# A minibinder at the strand edge of a velvet domain

A tryptophan in a short loop between two strands was the landmark of this site on a velvet domain-containing protein from Penicillium. Nothing here was measured: both the structures and the effects on binding came from computational prediction.

The target sequence: MSSGIATAKLAEEKPRNTSYGPTISIVSGVPSQVWRGEPIAITVKVVFSNSEKIHPDTHFALNISLRDSQDHKYVNGLHGPLTTCLESFMNDIGQSTGVFKSIAIHKVGCFRLRVLLAASSWSQTTVKARADSDVIEVIECKNVVRPTLPLF

The starting minibinder, 65 residues long: QNKRRNILAVLVNVPPENAAEAKLKPIKQTVTVDADDDDDEVIEAPVSYEYDPASGRYKKFVTLQ

Predicted complex (target, then binder):
Amino acid sequence: MSSGIATAKLAEEKPRNTSYGPTISIVSGVPSQVWRGEPIAITVKVVFSNSEKIHPDTHFALNISLRDSQDHKYVNGLHGPLTTCLESFMNDIGQSTGVFKSIAIHKVGCFRLRVLLAASSWSQTTVKARADSDVIEVIECKNVVRPTLPLF
Amino acid sequence: QNKRRNILAVLVNVPPENAAEAKLKPIKQTVTVDADDDDDEVIEAPVSYEYDPASGRYKKFVTLQ
């Protein structure tokens, strides 16, 4: 009796890529205190998982917005280039860097910056990651010229 | 007046079948928020498209929260 073990090709189900979302972090440029209208530059690191499948029609971008320091609601007053597109290539370890150059906060108070990573195509947008900065105190620019002396 | 909103502006390729539709009316598009690795949040966001001659592609504008 010949041993013809049926190699039943139950087709192996292709493994589903499990989505491990990318991560972002703000790696430099966030001041603890800044003049109203003073330009700042923010550097953001993006780390993609090895399982991330990038469709050719999908484009990644970073968005930055100003948030109230306590309730995190959107605040109008952030000026400059508030979207930066990521390069279509990554380095050898799945990292990319985005920079927001010459942004400025035109409102006095205490705020946070919120960075979003978005994956966008013509018909769909997904926010893949979010990072909030520490509190930034924005002050009026004349506060440094002379300290107020106590009354004598 | 209306206050400014958080707008994502990204260059996208247009599928041939969609270019005429984008010019005819404003659209709402589902935006999935998968930022916390928890439950996804889904919102409807206004979306518009504007041709960008410098790149030869369209800018897609998405109003975010």

That tryptophan was target Trp122, and binder residues including Val12, Pro15 and Tyr49 gathered around it. The binder's second strand paired with target Thr125 and Val127, while its first strand and the preceding loop reached target Asn63, Tyr74 and Thr83. Each round made substitutions in the template, the best design so far, which changed only when a variant was predicted to bind better.

## The face around target Asn63

Round 1, p.Ile7Arg/p.Leu64Phe, was predicted to diminish binding. On the first strand, Ile7 had only grazed target Asn63 and Thr83, whereas Arg7 hydrogen-bonded to both through its backbone. In the binder's tail, Leu64 had rested on Asn63, but Phe64 lay against target Leu116. Added hydrogen bonds evidently did not guarantee a better design.

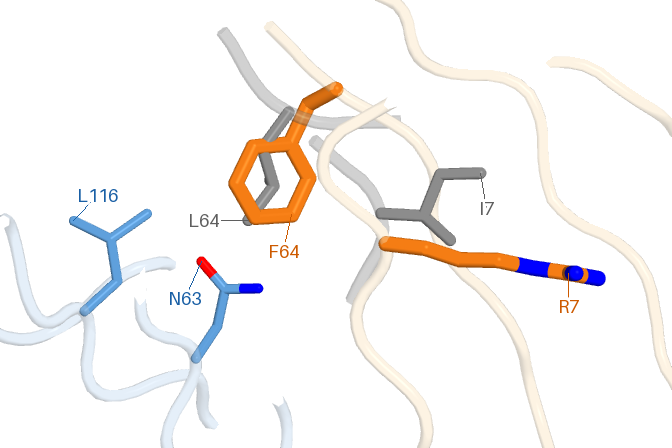
The p.Ile7Arg/p.Leu64Phe substitutions, with old side chains gray, new ones orange, and target Asn63 and Leu116 blue. These views use one predicted model apiece and draw its polar contacts as dashes; the text follows the consensus of the predictions, so the two can differ.

Round 2 tried p.Ala9Asp/p.Leu64Phe, which also diminished predicted binding. First-strand Asp9 touched and hydrogen-bonded to target Thr83, replacing alanine's backbone bond. Phe64 left target Asn63 for Leu116 and Val127, and binder Gln65 lost its backbone bond to target Arg67. The bulky ring may have displaced the tail, though it was never tested alone.

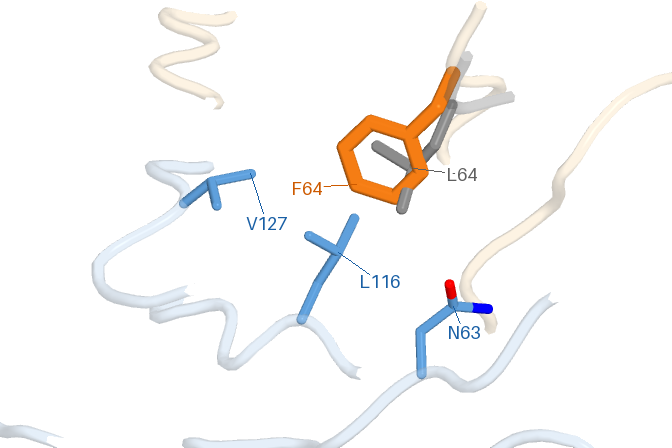
The p.Leu64Phe substitution beside target Asn63, Leu116 and Val127.

In round 3, p.Val10Glu/p.Leu64Ala was predicted to diminish binding. First-strand Val10 had sat against target Ala61; Glu10 instead hydrogen-bonded to target Asn63 and Thr83, with the binder in a different pose. Ala64 lost leucine's hold on Asn63. The polar bonds perhaps failed to repay the lost nonpolar contact.

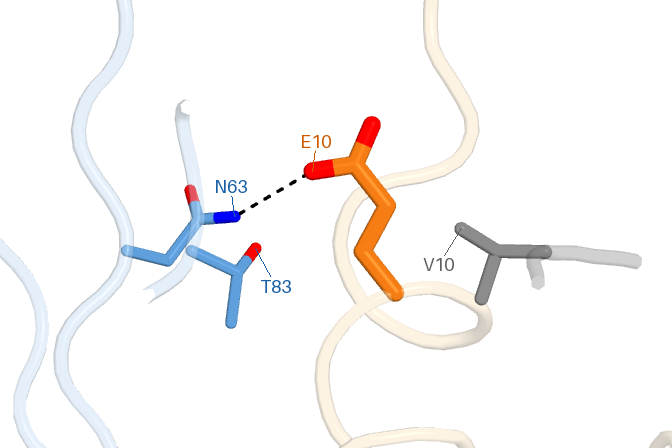
The p.Val10Glu substitution with target Asn63 and Thr83, the old binder laid onto the new pose.

## The strand edge and its flanks

Round 4 introduced p.Arg5Gly/p.Asp34Glu and was predicted to boost binding. Both positions lay in binder loops. Arg5 had merely brushed target Tyr74, but flexible Gly5 made a backbone hydrogen bond to it, while binder Arg4 left target Asn76. Glu34 kept the backbone pairing with target Val127, and its extra methylene plausibly supplied the reach to touch target Thr126 and form a salt bridge with Lys128. Either substitution could have been responsible, and both entered the template.

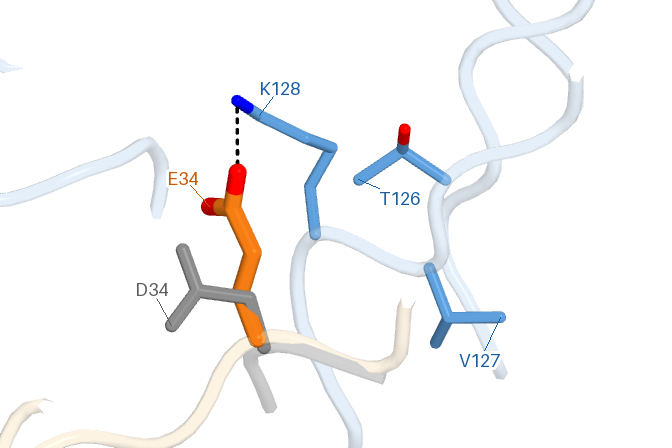
The p.Asp34Glu substitution alongside target Thr126, Val127 and Lys128.

With p.Leu11Arg/p.Thr30Val, round 5 left predicted binding essentially unchanged. These strand positions stayed peripheral: Arg11 skimmed target His59, as leucine had, and also Glu87, while Val30 was as marginal to target Thr125 as threonine had been. Binder Lys60 lost its bond to the target Trp122 backbone. The template stayed as it was.

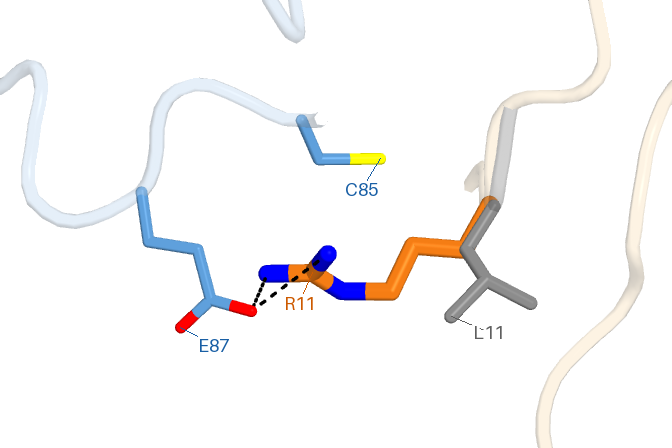
The p.Leu11Arg substitution with target Cys85 and Glu87.

## The base of the tryptophan loop

Round 6, p.Lys60Trp/p.Leu64Trp, was predicted to diminish binding sharply. From the fourth strand, Lys60 had hydrogen-bonded to target Ser120 and Thr125 and to the backbone of Ser121, Trp122 and Gln124; Leu64 had made only glancing contact. The variant could not be placed reliably. An indole cannot reproduce the bonding of lysine's ammonium group, making position 60 the likelier cause.

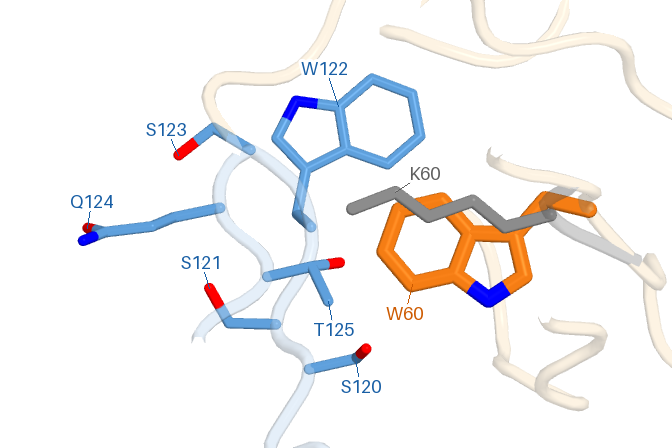
The p.Lys60Trp substitution at the target segment from Ser120 to Thr125.

Predicted binding also diminished greatly in round 7, with p.Leu8Glu/p.Val12Ser. On the first strand, Val12 had nestled against target His59, Ser121 and Trp122, whereas Ser12 scarcely reached His59. Glu8 kept only target Thr83 among leucine's light contacts. The binder shifted, and its Asn6 lost the bond to target Asn63. This face of the strand probably needed nonpolar side chains.

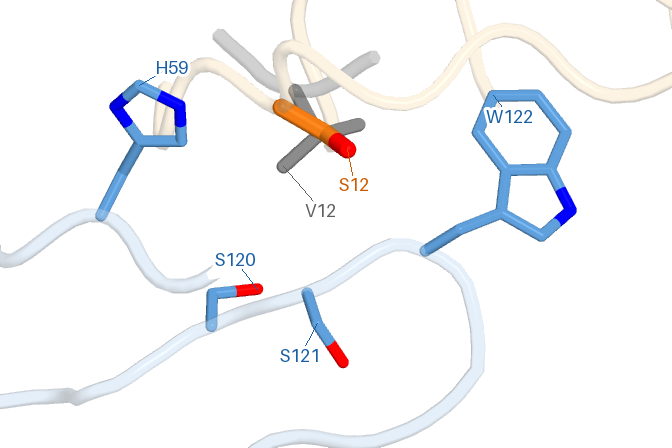
The p.Val12Ser substitution among target His59, Ser120, Ser121 and Trp122.

Round 8 brought p.Val10Phe/p.Asp38His, predicted to diminish binding. Val10 had touched the target only lightly in this template; Phe10 spread across target Phe60, Ala61, Ala118 through Ser120, and Thr125. But the pose shifted, and binder Gly5 and Asn6 lost their contacts with target Tyr74. Loop position 38 had no lasting partner before or after. Accommodating the ring seemingly cost contacts elsewhere.

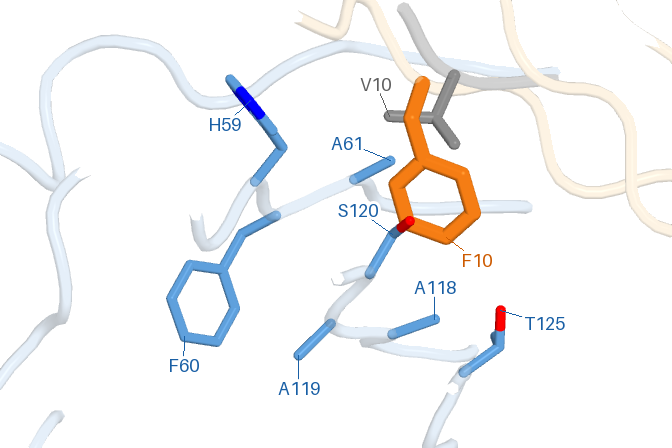
The p.Val10Phe substitution with target residues including Phe60, Ala61, Ala118 and Thr125.

## The Tyr74 patch and the loop tip

In round 9, p.Gly5Pro/p.Gln29Thr was predicted to diminish binding severely. Pro5, rigid and lacking an amide hydrogen, lost glycine's backbone bond to target Tyr74, although binder Arg4 picked one up. On the second strand, Gln29 had bonded to the target Trp122 backbone and leaned on Ser123. Thr29, apparently too short, only brushed Ser123.

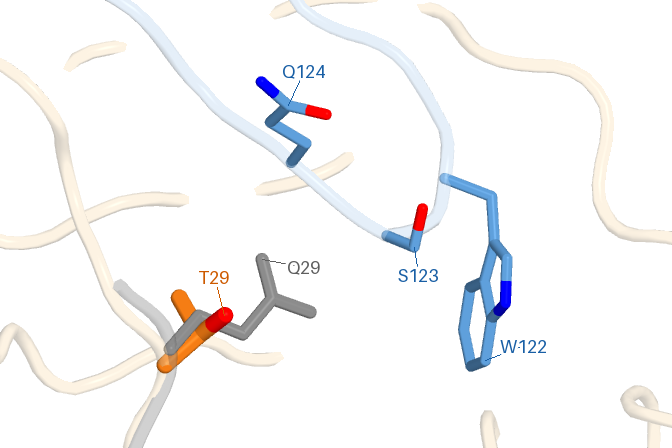
The p.Gln29Thr substitution near target Trp122, Ser123 and Gln124.

Round 10, p.Asn6Gly/p.Asp38Asn, greatly diminished modelled binding. Loop residue Asn6 had hydrogen-bonded to target Asn63 while fitting against Ser65 and Tyr74, and glycine kept none of this. Since position 38 again had no stable contact, the missing Asn6 side chain was the more plausible explanation.

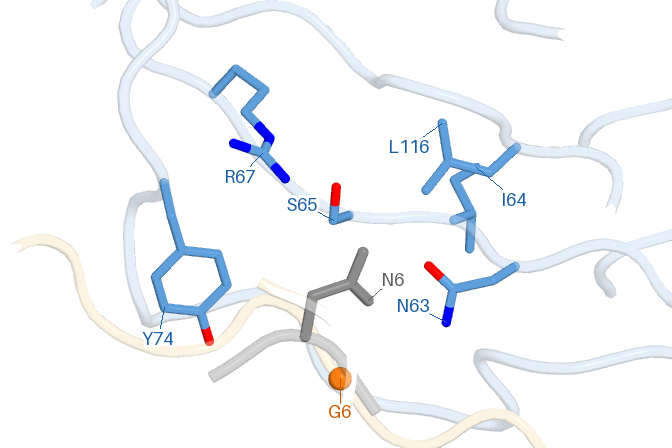
The p.Asn6Gly substitution facing target Asn63, Ser65, Arg67 and Tyr74.

For p.Gln29Glu/p.Tyr49Phe in round 11, the prediction was a boost in binding. Glu29 exchanged glutamine's contacts at target Trp122 and Ser123 for hydrogen bonds to Thr125 and the Gln124 backbone, a natural role for a carboxylate acceptor. On the third strand, Phe49 stayed against Trp122 without tyrosine's bond to its backbone, suggesting that the ring mattered more than the hydroxyl. Binder Val14 and Tyr58 gained contact with Trp122 as Asn18 and Lys60 lost it. The pair was carried forward.

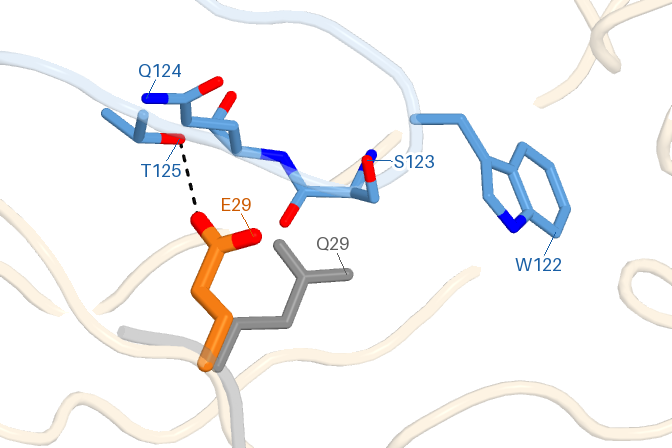
The p.Gln29Glu substitution beside target Trp122, Ser123, Gln124 and Thr125.

Round 12 tested p.Gly5Phe/p.Glu34Trp, which was predicted to diminish binding drastically. Gly5 had bonded to target Tyr74, and Glu34 had paired with target Val127 and Lys128. No dependable pose emerged, so lost flexibility, lost charge and added bulk all remained possible causes.

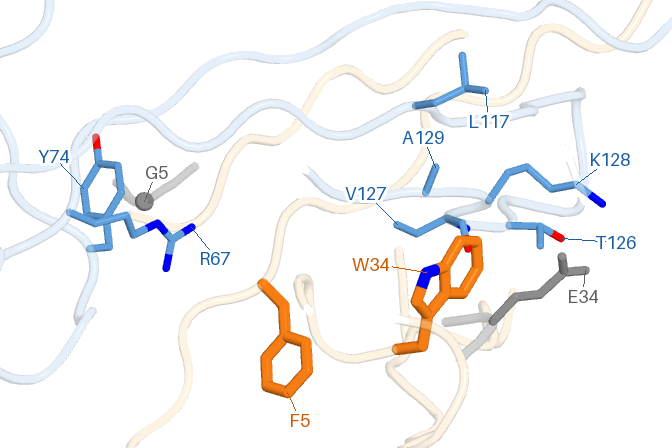
The p.Gly5Phe/p.Glu34Trp variant laid onto the template's pose, with target Tyr74, Thr126, Val127 and Lys128.

## Around the ring of target Trp122

Round 13, p.Leu8His/p.Phe49Val, strongly diminished computed binding. Leu8 had covered target Ala118, and Phe49 had lain against target Trp122. The variant's placement was uncertain, but polar histidine may have suited the alanine poorly, and valine offered the indole much less surface.

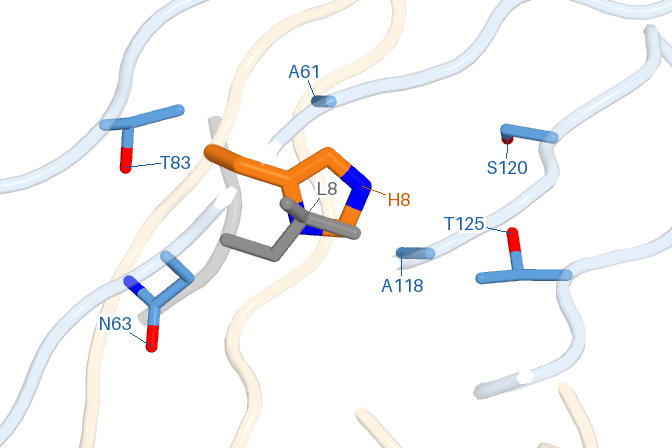
The p.Leu8His substitution with target Ala61, Asn63, Thr83 and Ala118.

In round 14, p.Asn13Thr/p.Glu29Leu was likewise predicted to diminish binding steeply. Loop residue Asn13 had only skirted target Asp57, His59 and Trp122, whereas Glu29 had bonded to target Gln124 and Thr125. Leucine's side chain cannot form hydrogen bonds, which pointed to position 29, although there was no trustworthy pose to check.

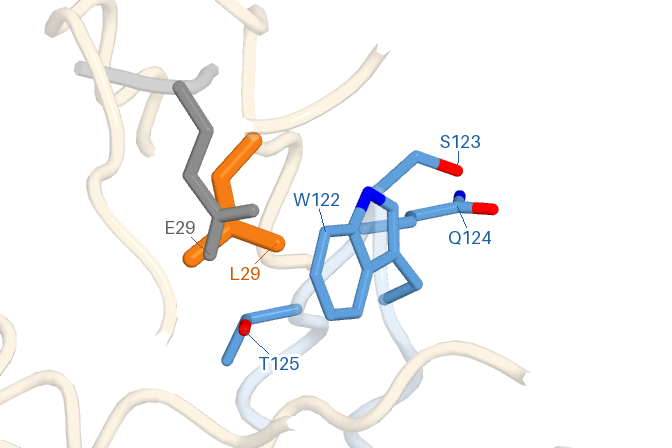
The p.Glu29Leu substitution near target Trp122 through Thr125, the variant laid onto the template's pose.

Round 15 combined p.Ala22Val/p.Ile43Tyr and was predicted to boost binding. In the binder's helix, Ala22 had hardly reached target Trp122; the larger Val22 settled against it, perhaps filling a gap. Binder Asn18 and Lys60 returned to that tryptophan as Val14 and Tyr58 withdrew. Third-strand position 43 made no consistent target contact with either side chain, though an indirect contribution remained possible. Both substitutions joined the template.

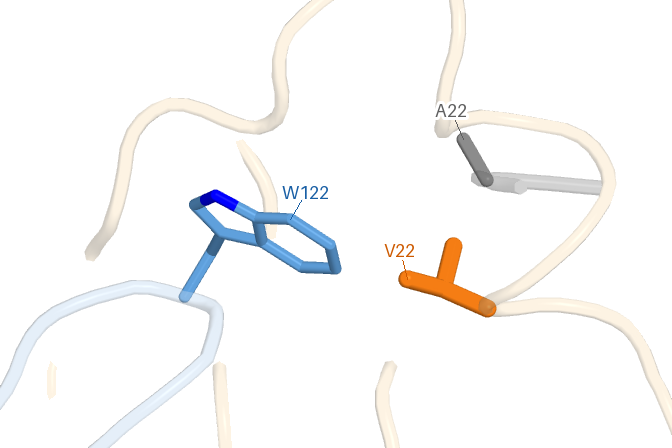
The p.Ala22Val substitution at target Trp122, the old binder laid onto the new pose.

## Along the binder's first and second strands

The round 16 pair, p.Asn6Tyr/p.Ala9His, diminished predicted binding. Tyr6 stayed against target Ser65 and Tyr74, reached Leu78 and Leu82, and bonded to the backbone of Val75, Gly77 and Leu78. However, asparagine's bond to target Asn63 disappeared, as did that between binder Gly5 and Tyr74. His9 retained the backbone bond to target Thr83. The original bonds may have been worth more than the wider footprint.

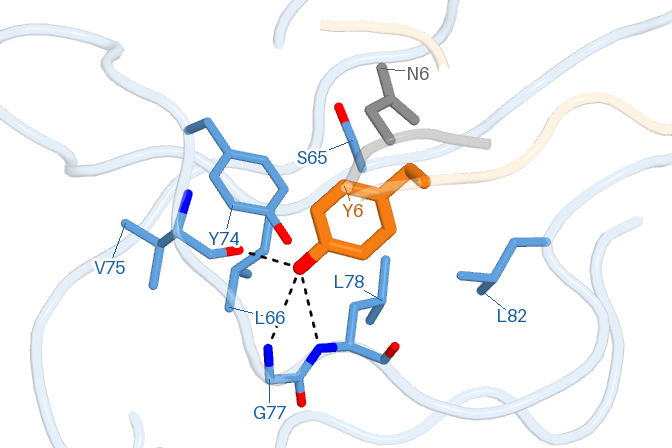
The p.Asn6Tyr substitution among target Ser65, Tyr74, Val75, Gly77, Leu78 and Leu82.

Round 17, p.Glu29Val/p.Thr32Pro, was predicted to diminish binding by a wide margin. Val29 lost the hydrogen bonds to target Gln124 and Thr125. Thr32 had paired backbone to backbone with target Thr125 and Val127, but Pro32 simply rested on Val127. Binder Lys28 and Thr30 now paired with Thr125, suggesting that the strand had slipped out of register.

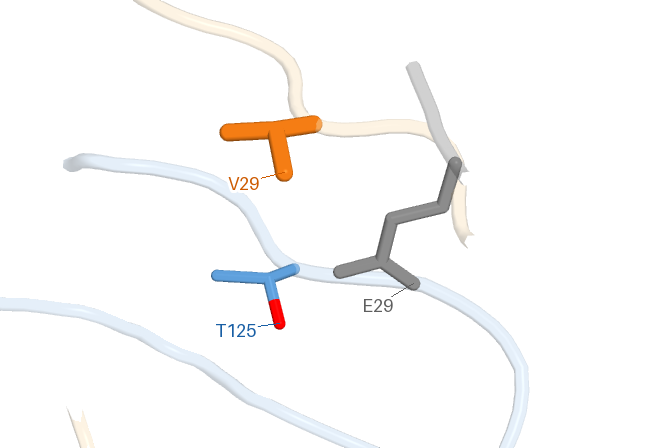
The p.Glu29Val substitution by target Thr125, the old binder laid onto the new pose.

In round 18, p.Leu8Ile/p.Ala9Leu diminished modelled binding. Ile8 met target Asn63 where leucine had met Ala118, and binder Ile7 lost its backbone bond to Asn63. Leu9 preserved the backbone bond to target Thr83. Branching closer to the main chain at position 8, or extra bulk at 9, may have disturbed the strand's fit.

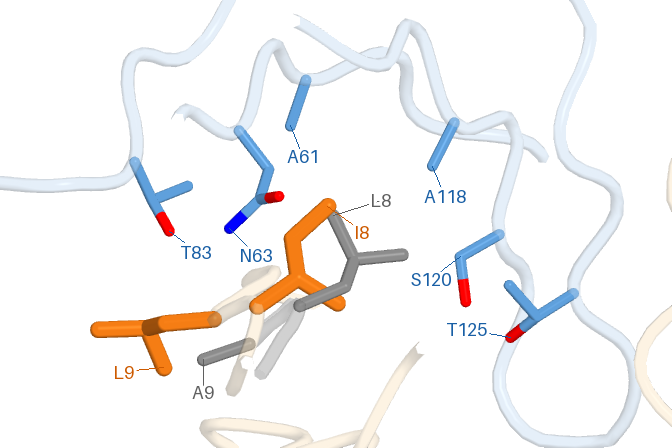
The p.Leu8Ile/p.Ala9Leu substitutions with target Ala61, Asn63, Thr83 and Ala118.

## The whole interface

The best design was the round 15 template, carrying p.Arg5Gly/p.Ala22Val/p.Gln29Glu/p.Asp34Glu/p.Ile43Tyr/p.Tyr49Phe. Together these were predicted to boost binding greatly over the start, and the interface was modelled with confidence.

Its sequence: QNKRGNILAVLVNVPPENAAEVKLKPIKETVTVEADDDDDEVYEAPVSFEYDPASGRYKKFVTLQ

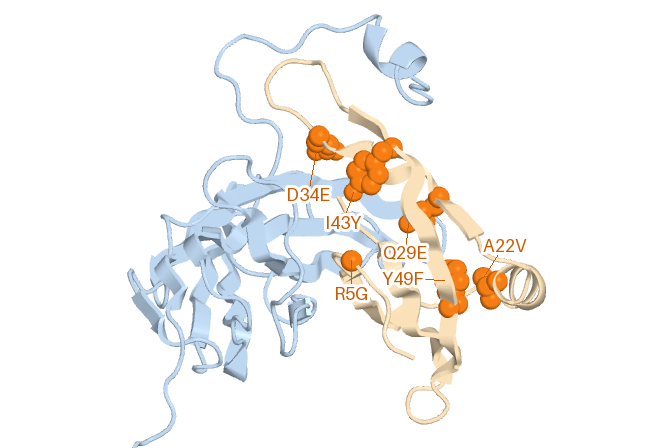
The final complex, with the target pale blue, the binder pale orange and side chains that differ from the start as orange spheres.

So what did this target want? Substitutions came in pairs, so individual preferences remained inferences. The predictions favored a largely nonpolar cradle for target Trp122, built from binder Val12, Pro15, Val22 and an aromatic ring at 49, with Lys60 donating hydrogen bonds around the loop. Along the strand edge, they favored a long polar acceptor at binder position 29, intact backbone pairing at 32, and glutamate at 34 facing target Lys128. Across the sheet, they favored binder Gly5 and Asn6 near target Tyr74 and Asn63, leucine at 8 over target Ala118, and compact nonpolar residues at 9 and 10.

They disfavored proline where the binder's backbone made hydrogen bonds, polar replacements at 8, 10 and 12, and aromatic bulk at 5, 6, 10, 34, 60 and 64. New contacts, however extensive, often failed to make up for the ones they displaced.